# A two-helix binder on the strand face of a bacterial thioesterase-domain protein

## The surface covered

The target is a thioesterase domain-containing protein from a bacterial candidate phylum, and the sequence used may be one domain of it. The binder covers a face built mostly from neighbouring strands. One side carries threonines and serines, the middle has small and hydrophobic residues, and a loop at the edge presents two adjacent arginines. All structures and all effects on binding described here were computed by a structure prediction model; none was measured in a laboratory.

Target sequence: MRSRDPSAVPAVLRARLESEPWAHALGVEYEEIGPGYCRVALTLQPHMLNYQGYPHGGVIFSLADVAFGAACNSHGETAVALTMTITFLATVAPGLRLIAEGQERKQGRRAGFYDIRVRTADGAPVASVSCLSHRVTKRPKSPWSTQSPSTGPGATRTP

Starting binder, 86 residues: GDEVSEDELFEGFVKLMDAYDKLMDVLYGDDDDEDEEEVDLDEAIEVVEEFRELLKKSDGPSSDVKEVFRKMVLQILRIVRILRNQ

Folding the sequences together gives this model.
């Protein structure tokens, strides 16, 4: 039985993307993953505030990074970050829920361009992140393996 | 001779992405049934130079988008340097 929905990400891939350890450690919630797309949420906790009582910029960046990672890997080909550039647009009161929404703008054979928008739950802009991804041609092995991969893209001739 | 539209700038960026893709194919030997060893490095530099001119003429994109564009330019130039040292 084959199910093919162009707007859907296969369940196995979705489960793998949602297993991101950094997202789990932060308490990030995956709300939606689609082709080239991811929406995640985070409720700010006291330990995520900087010494002035505002959300730590690193937490905001991490939320955006989680969205970007799922979006750029949603097609099933392994992609890594090439660059991410954040612009902080506004401060946010403690205790608020933040939403990061990653959207593919352009995808070539290797390079991909993604926009990530971080907003409060009521839609007020918090940060904008522009990202480049790079698709690797060979899936790297787990970093915990004794067979550490050659991490450069190992070319194999396509048939 | 006025400003470049955002659409024109992004079309120029697609050419930059194509150049990056071709150079990475050669650098990592990953693809391209054609012989990539003789990829035209001067042509890649011309694509970069053309894009730099488009970027200078554009007011439109936010600073984070412009910085990503500049990073792609730098990546292409770095790869060209690597390939010339082979």
């Amino acid at each position: 039985m084959r199910s093919r929905d162009p707007s859907a990400v296969p369940a196995v891939l979705r489960a793998r993307l949602e297993s991101e350890p950094w997202a789990h450690a932060l308490g990030v919630e995956y709300e939606e993953i689609g082709p080239g797309y991811c929406r995640v949420a985070l409720t700010l906790q006291p330990h995520m505030l900087n010494y002035q009582g505002y959300p730590h910029g690193g937490v905001i960046f991490s939320l955006a990074d989680v969205a970007f990672g799922a979006a750029c890997n949603s097609h099933g080909e392994t992609a890594v970050a090439l660059t991410m550039t954040i612009t902080f647009l506004a401060t946010v009161a403690p205790g608020l829920r933040l939403i990061a929404e990653g959207q593919e703008r352009k995808q070539g054979r290797r390079a991909g361009f993604y926009d990530i928008r971080v907003r409060t739950a009521d839609g007020a802009p918090v940060a904008s992140v522009s990202c480049l991804s790079h698709r690797v041609t060979k899936r790297p092995k787990s970093p915990w393996s004794t067979q550490s991969p050659s991490t450069g893209p190992g070319a194999t001739r396509t048939p | 001779g006025d400003e470049v539209s955002e659409d024109e700038l992004f079309e120029g960026f697609v050419k930059l992405m194509d150049a990056y893709d071709k150079l990475m194919d050669v650098l990592y030997g990953d693809d391209d049934d054609e012989d990539e060893e003789e990829v035209d490095l001067d042509e890649a530099i011309e694509v970069v130079e053309e894009f730099r001119e488009l970027l200078k003429k554009s007011d439109g994109p936010s600073s984070d988008v412009k910085e990503v564009f500049r990073k792609m330019v730098l990546q292409i130039l770095r790869i060209v340097r690597i390939l010339r040292n082979q």

Two binder helices make nearly all the modelled contacts. Helix 1 runs from Phe10 to Tyr28, crossing target residues Arg105, Lys106, Ala111 and Phe113 and reaching the arginine loop, Arg109 and Arg110. Helix 3 contributes residues 64 to 75, which face target strand residues Leu82, Thr83, Thr85, Ser128, Ser130 and Leu132, as well as Phe113. This starting binder served as the first template.

## Helix 1, from the arginine loop to Phe113

The first variant combined two swaps in helix 1, Asp21Ala and Asp25Ser. Per the model, the pair probably impaired recognition of the target, and severely. In the template, the side chain of binder Asp21 hydrogen-bonded to the backbone of target Arg109 and Ala111, while binder Asp25 formed salt bridges with target Arg109 and Arg110. In the variant, neither new residue was placed with confidence. Both swaps removed a negative charge facing two arginines, a likely reason for the loss, although the pair cannot show which mattered more. The template was kept.

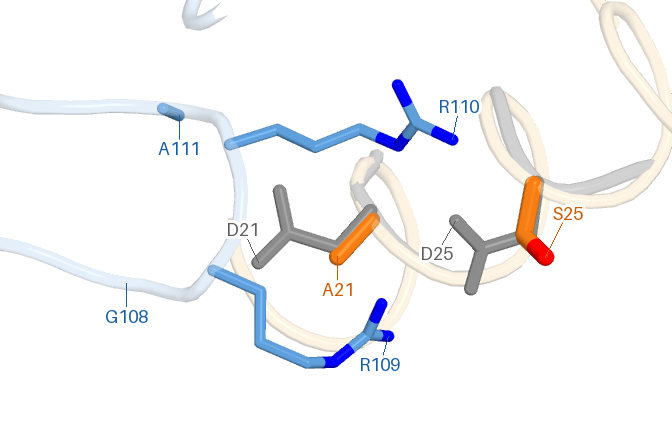
Binder swaps Asp21Ala and Asp25Ser laid onto the earlier pose, with the old side chains in gray, the new ones in orange, and target residues Gly108, Arg109, Arg110 and Ala111 in blue. These views use one predicted model apiece and draw its polar contacts as dashes; the text counts only contacts that most of the models share.

The next variant carried Asp25Asn alone. The swap was a large predicted loss for binding. Asparagine is close to aspartate in size and still polar, but it has no charge to pair with target Arg109 and Arg110, and the model gave it no reliable position. The missing charge is the simplest inferred cause. The template again stayed as it was.

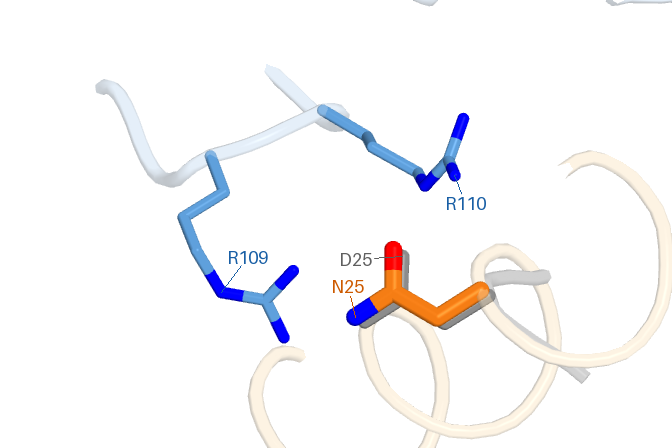
Binder swap Asp25Asn laid onto the earlier pose, with target residues Arg109 and Arg110.

Phe10Tyr, near the start of helix 1, was then joined with Asp31Gln, in the loop after that helix. Against the template, this variant was predicted to lose on affinity by a clear margin. Binder Phe10 had rested against target Arg105 and Phe113; Tyr10 kept only the Phe113 contact. Binder Asp31 had formed a salt bridge with target Arg109, and Gln31 held no steady contact with the target. Loss of a charge opposite an arginine may have contributed, but the two effects cannot be separated. Neither swap was carried forward.

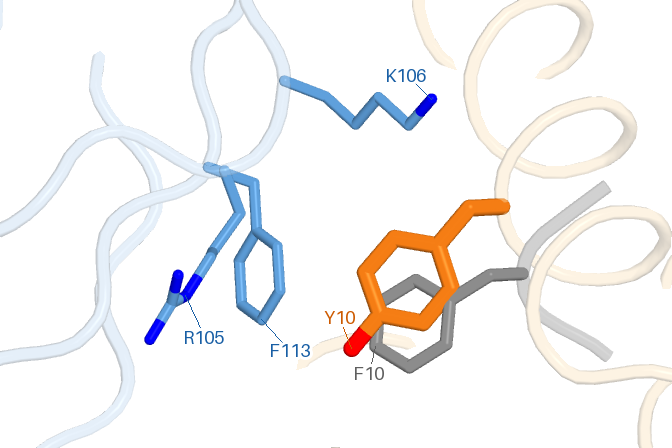
Binder swap Phe10Tyr, with target residues Arg105, Lys106 and Phe113.

Another paired variant joined Met24Thr in helix 1 with Val68Ser in helix 3. Per the model, the combination probably impaired recognition of the target, again by a wide margin. Met24 had touched target Arg110 and His134, and Val68 had sat against target Phe113, Ser130 and Leu132. Neither replacement settled into a trustworthy position. Both new side chains are smaller and more polar, so lost hydrophobic contact is a reasonable inference, with the blame unassigned between them. The template did not change.

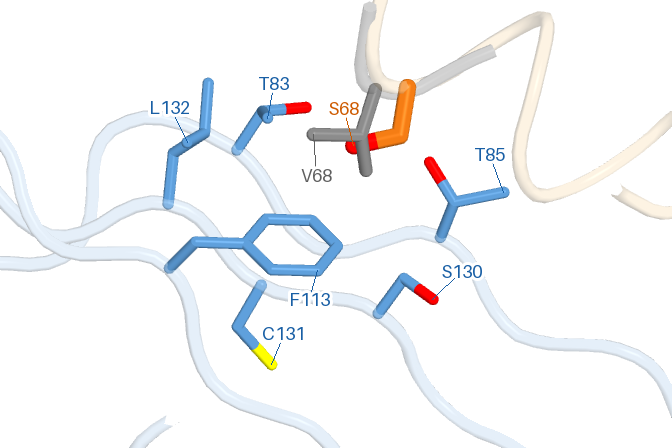
Binder swap Val68Ser laid onto the earlier pose, with target residues Thr83, Thr85, Phe113, Ser130, Cys131 and Leu132.

Tyr28Met changed the last contacting residue of helix 1. The swap was a predicted loss for binding, plain rather than extreme. Tyr28 had lain against target Gly152 and Pro153, near the target's C-terminal end, whereas Met28 had no dependable placement. Methionine is hydrophobic but lacks the flat aromatic ring, which may have suited the proline better. Tyr28 was retained.

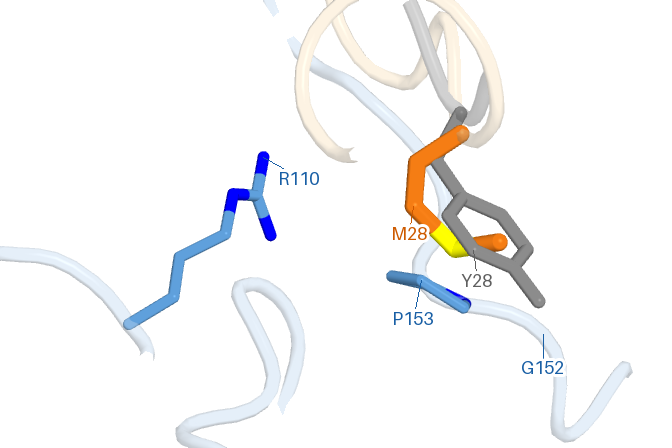
Binder swap Tyr28Met laid onto the earlier pose, with target residues Arg110, Gly152 and Pro153.

## The Thr83 edge and the middle of helix 1

Lys71Gln lies on helix 3, beside target Thr83. Against the template, this variant was predicted to win on affinity by a clear margin. Both the old lysine and the new glutamine touched Thr83, so that contact does not explain the gain. Glutamine is neutral yet still polar, which may suit an uncharged threonine better. Binder Phe69 also gained a contact with target Phe113. Gln71 was carried forward into a new template.

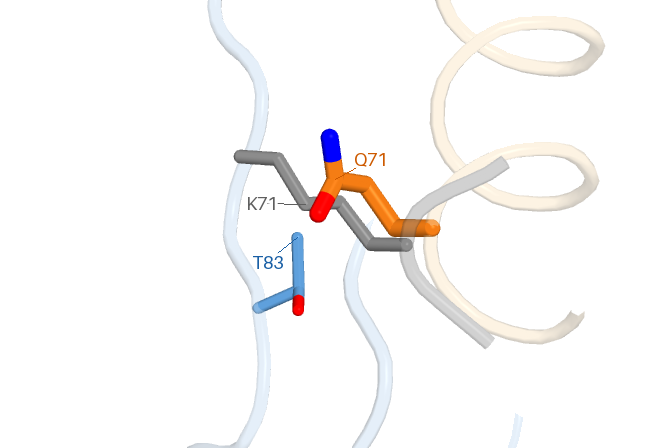
Binder swap Lys71Gln, with target residue Thr83.

Met17Ile moved attention to the middle of helix 1. Per the model, it probably impaired recognition of the target, with a large drop. In the template, Met17 reached target Lys106, Ala111 and Gly112; Ile17 kept only Ala111. Isoleucine is also hydrophobic, but it is shorter and branched, so reduced reach is the likely explanation. Met17 stayed in the template.

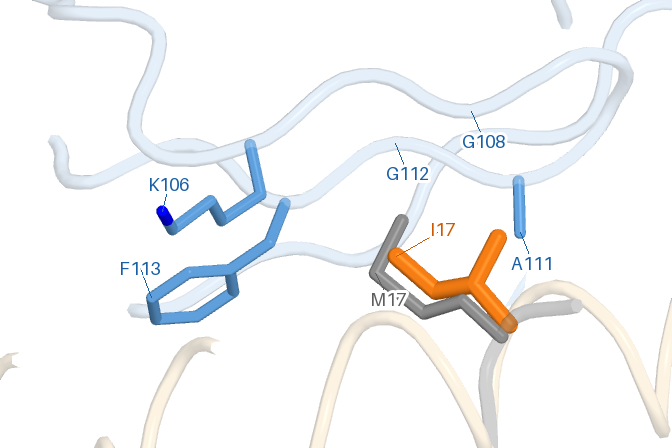
Binder swap Met17Ile, with target residues Lys106, Gly108, Ala111, Gly112 and Phe113.

Gln71Ala returned to the position beside target Thr83. The swap was a predicted loss for binding, of moderate size. Ala71 still touched Thr83, so the contact itself survived. What disappeared was the longer, polar side chain, and its absence may account for the setback. The template kept Gln71.

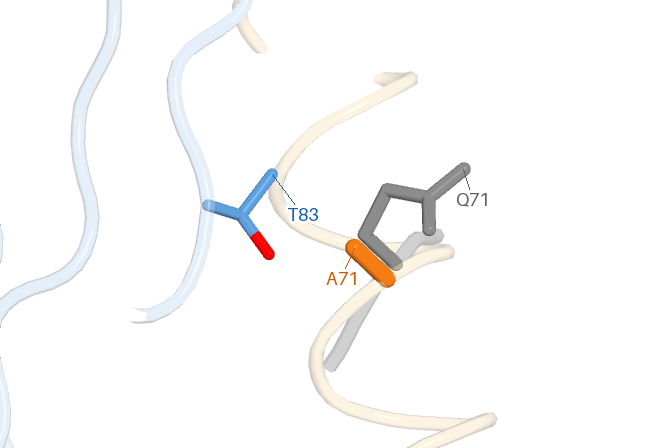
Binder swap Gln71Ala, with target residue Thr83.

Asp21Tyr tested a large aromatic residue beside the arginine loop. Against the template, the variant was predicted to lose heavily on affinity. Asp21 had used its side chain to hydrogen-bond to the backbone of target Arg109, Arg110 and Ala111, and it also lay against Arg110. Tyr21 could not be placed confidently. It is bulkier and lacks the negative charge, and either difference could be responsible. Asp21 remained.

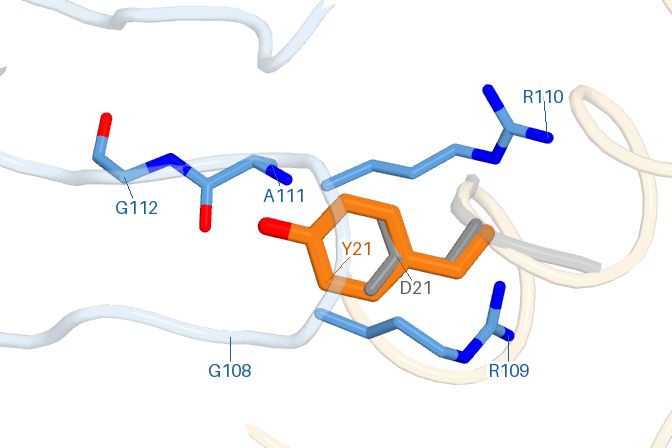
Binder swap Asp21Tyr laid onto the earlier pose, with target residues Gly108, Arg109, Arg110, Ala111 and Gly112.

Met17Glu placed an acid where methionine had covered target Lys106, Ala111 and Gly112. Per the model, it probably impaired recognition of the target to a large degree, and Glu17 had no reliable pose. A nearby lysine might seem to invite a negative charge, but the position also borders alanine and glycine, where a charged group is probably less welcome than a hydrophobic one. The template was unchanged.

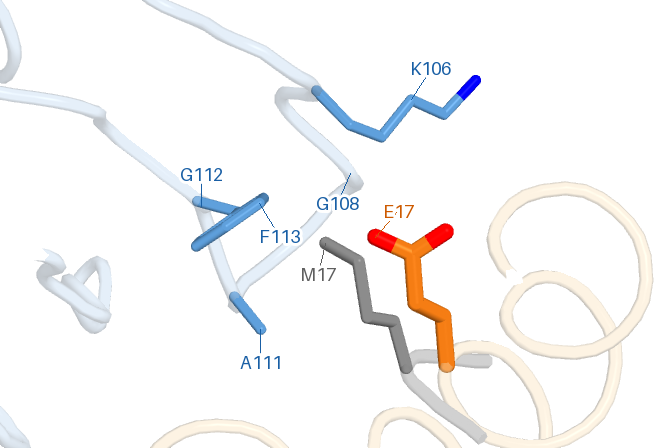
Binder swap Met17Glu laid onto the earlier pose, with target residues Lys106, Gly108, Ala111, Gly112 and Phe113.

## Helix 3 against the strands, and the Phe113 patch

Two helix 3 swaps came together in the next variant, Asp64Glu and Val68Ala. The pair was a predicted gain for binding, clear in size. Asp64 had contacted target Thr85 and Ser130 and hydrogen-bonded to Ser128 and Ser130. The longer Glu64 touched Thr85, Ser128 and Ser130, with hydrogen bonds to Thr87 and Ser128. Ala68 kept its contacts with target Phe113 and Leu132 but lost Ser130. Elsewhere, binder Glu6 gained a salt bridge with target Arg105, and Met17 met Gln107. Glutamate's extra length may have helped, but the benefit belongs to the pair. Both swaps entered the template.

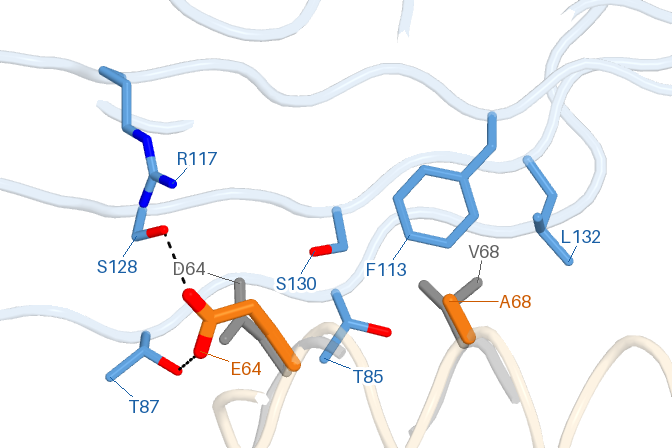
Binder swaps Asp64Glu and Val68Ala, with target residues Thr85, Thr87, Phe113, Arg117, Ser128, Ser130 and Leu132.

Phe10Tyr was next combined with Gln71Ala. Against the template, this variant was predicted to lose on affinity by a wide margin. Phe10 had touched target Arg105, Lys106 and Phe113, and Gln71 had touched Thr83; neither replacement was positioned with confidence. A polar hydroxyl on the residue 10 ring may be unfavourable, but this pair cannot prove it. Neither swap was kept.

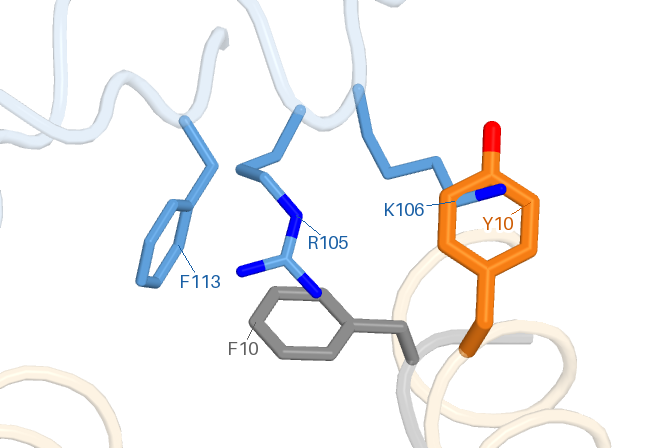
Binder swap Phe10Tyr laid onto the earlier pose, with target residues Arg105, Lys106 and Phe113.

Val65Leu made a small hydrophobic residue of helix 3 slightly larger. Per the model, the swap probably impaired recognition of the target, and strongly. Val65 had lain against target Phe113, while Leu65 lacked a reliable position. Hydrophobic character was preserved, so the added size is the likelier problem. Val65 was retained.

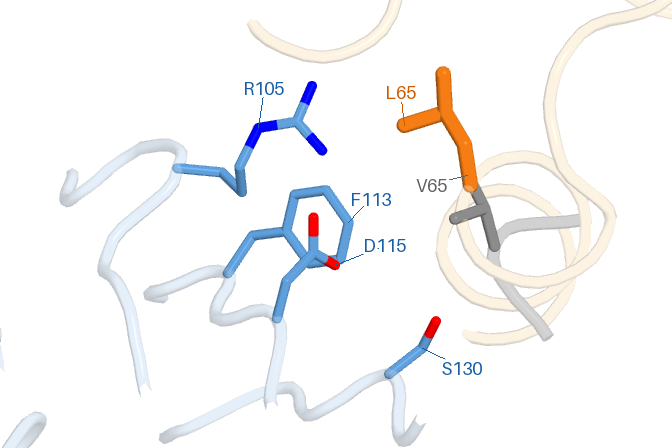
Binder swap Val65Leu, with target residues Arg105, Phe113, Asp115 and Ser130.

Phe69Tyr altered another helix 3 residue facing target Phe113. It was a predicted gain for binding, again a clear one. Tyr69 kept the aromatic contact with Phe113, and binder Met17 now reached that residue too. Other contacts disappeared: the Glu6 salt bridge with Arg105, Met17 with Gln107, and Val65 with Phe113. The contacts therefore give no simple account of the improvement, though the position evidently tolerates a hydroxyl in the model. Tyr69 was carried forward.

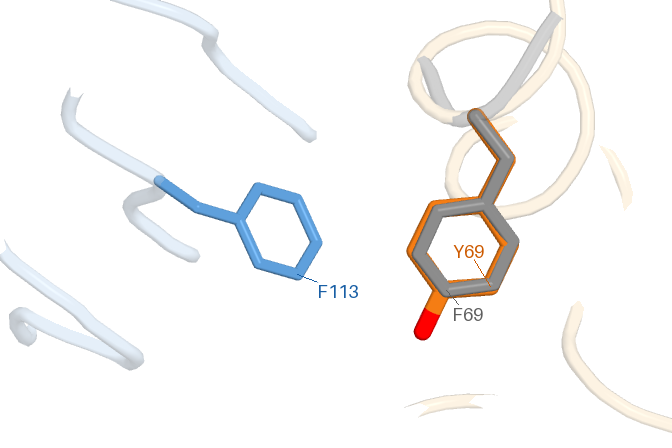
Binder swap Phe69Tyr, with target residue Phe113.

Gln75His changed the far end of the helix 3 contact surface. Against the template, the variant was predicted to lose on affinity by a large margin. Gln75 had rested against target Leu82, and His75 had no confident placement. Histidine's ring has a different shape from glutamine's flexible chain, but one lost contact hardly explains so large a fall. Gln75 stayed.

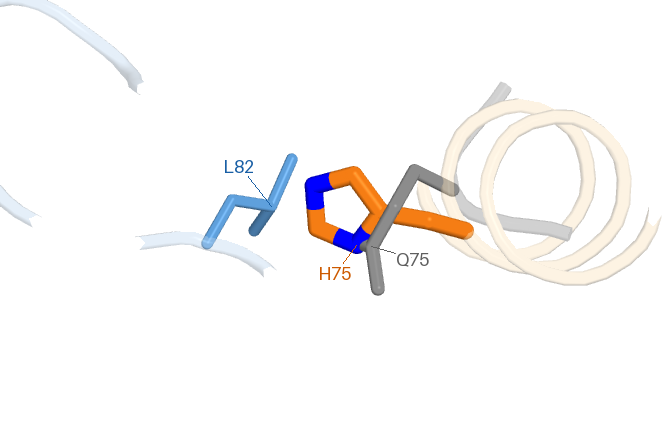
Binder swap Gln75His laid onto the earlier pose, with target residue Leu82.

## The best design

The overall best was the template carrying Lys71Gln, Asp64Glu, Val68Ala and Phe69Tyr. It was predicted to bind far better than the starting binder, with a confidently modelled interface.

Final binder: GDEVSEDELFEGFVKLMDAYDKLMDVLYGDDDDEDEEEVDLDEAIEVVEEFRELLKKSDGPSSEVKEAYRQMVLQILRIVRILRNQ

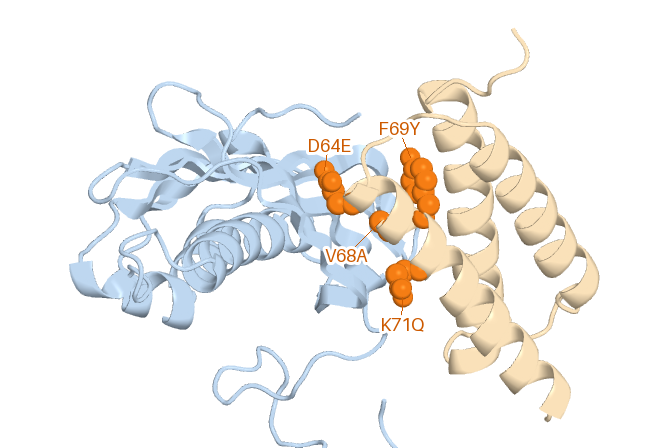
The whole final complex, with the target in pale blue, the binder in pale orange, and the side chains that differ from the start as orange spheres.

## What this target wants from a binder

The predictions favor acids facing the target's arginine loop. Asp25 needs its negative charge, since even asparagine failed there in the model. Asp21 is best kept as well: tyrosine was strongly disfavored, and alanine fared badly, though only alongside a change at residue 25. Asp31 may help, but it was tested only in a pair.

Across the target's central strands, the predictions favor a long, flexible hydrophobic residue at binder position 17, where both isoleucine and glutamate fell far behind. Tyrosine at position 28 was preferred to methionine. Phenylalanine is the safer choice at position 10, although tyrosine was never tried there alone. Around target Phe113, valine at position 65 was favored over the larger leucine, while tyrosine at position 69 improved on phenylalanine.

Along the threonine and serine strands, a neutral polar side chain suited position 71, with glutamine ahead of both lysine and alanine. Glutamate at 64 and alanine at 68 worked as a pair, so their separate merits remain open, as does the harm done by serine at 68, which was tested beside Met24Thr. Glutamine at 75 is better left alone. Broadly, the predictions advise against removing the acids opposite the arginines, placing charge at position 17, or adding bulk at position 65.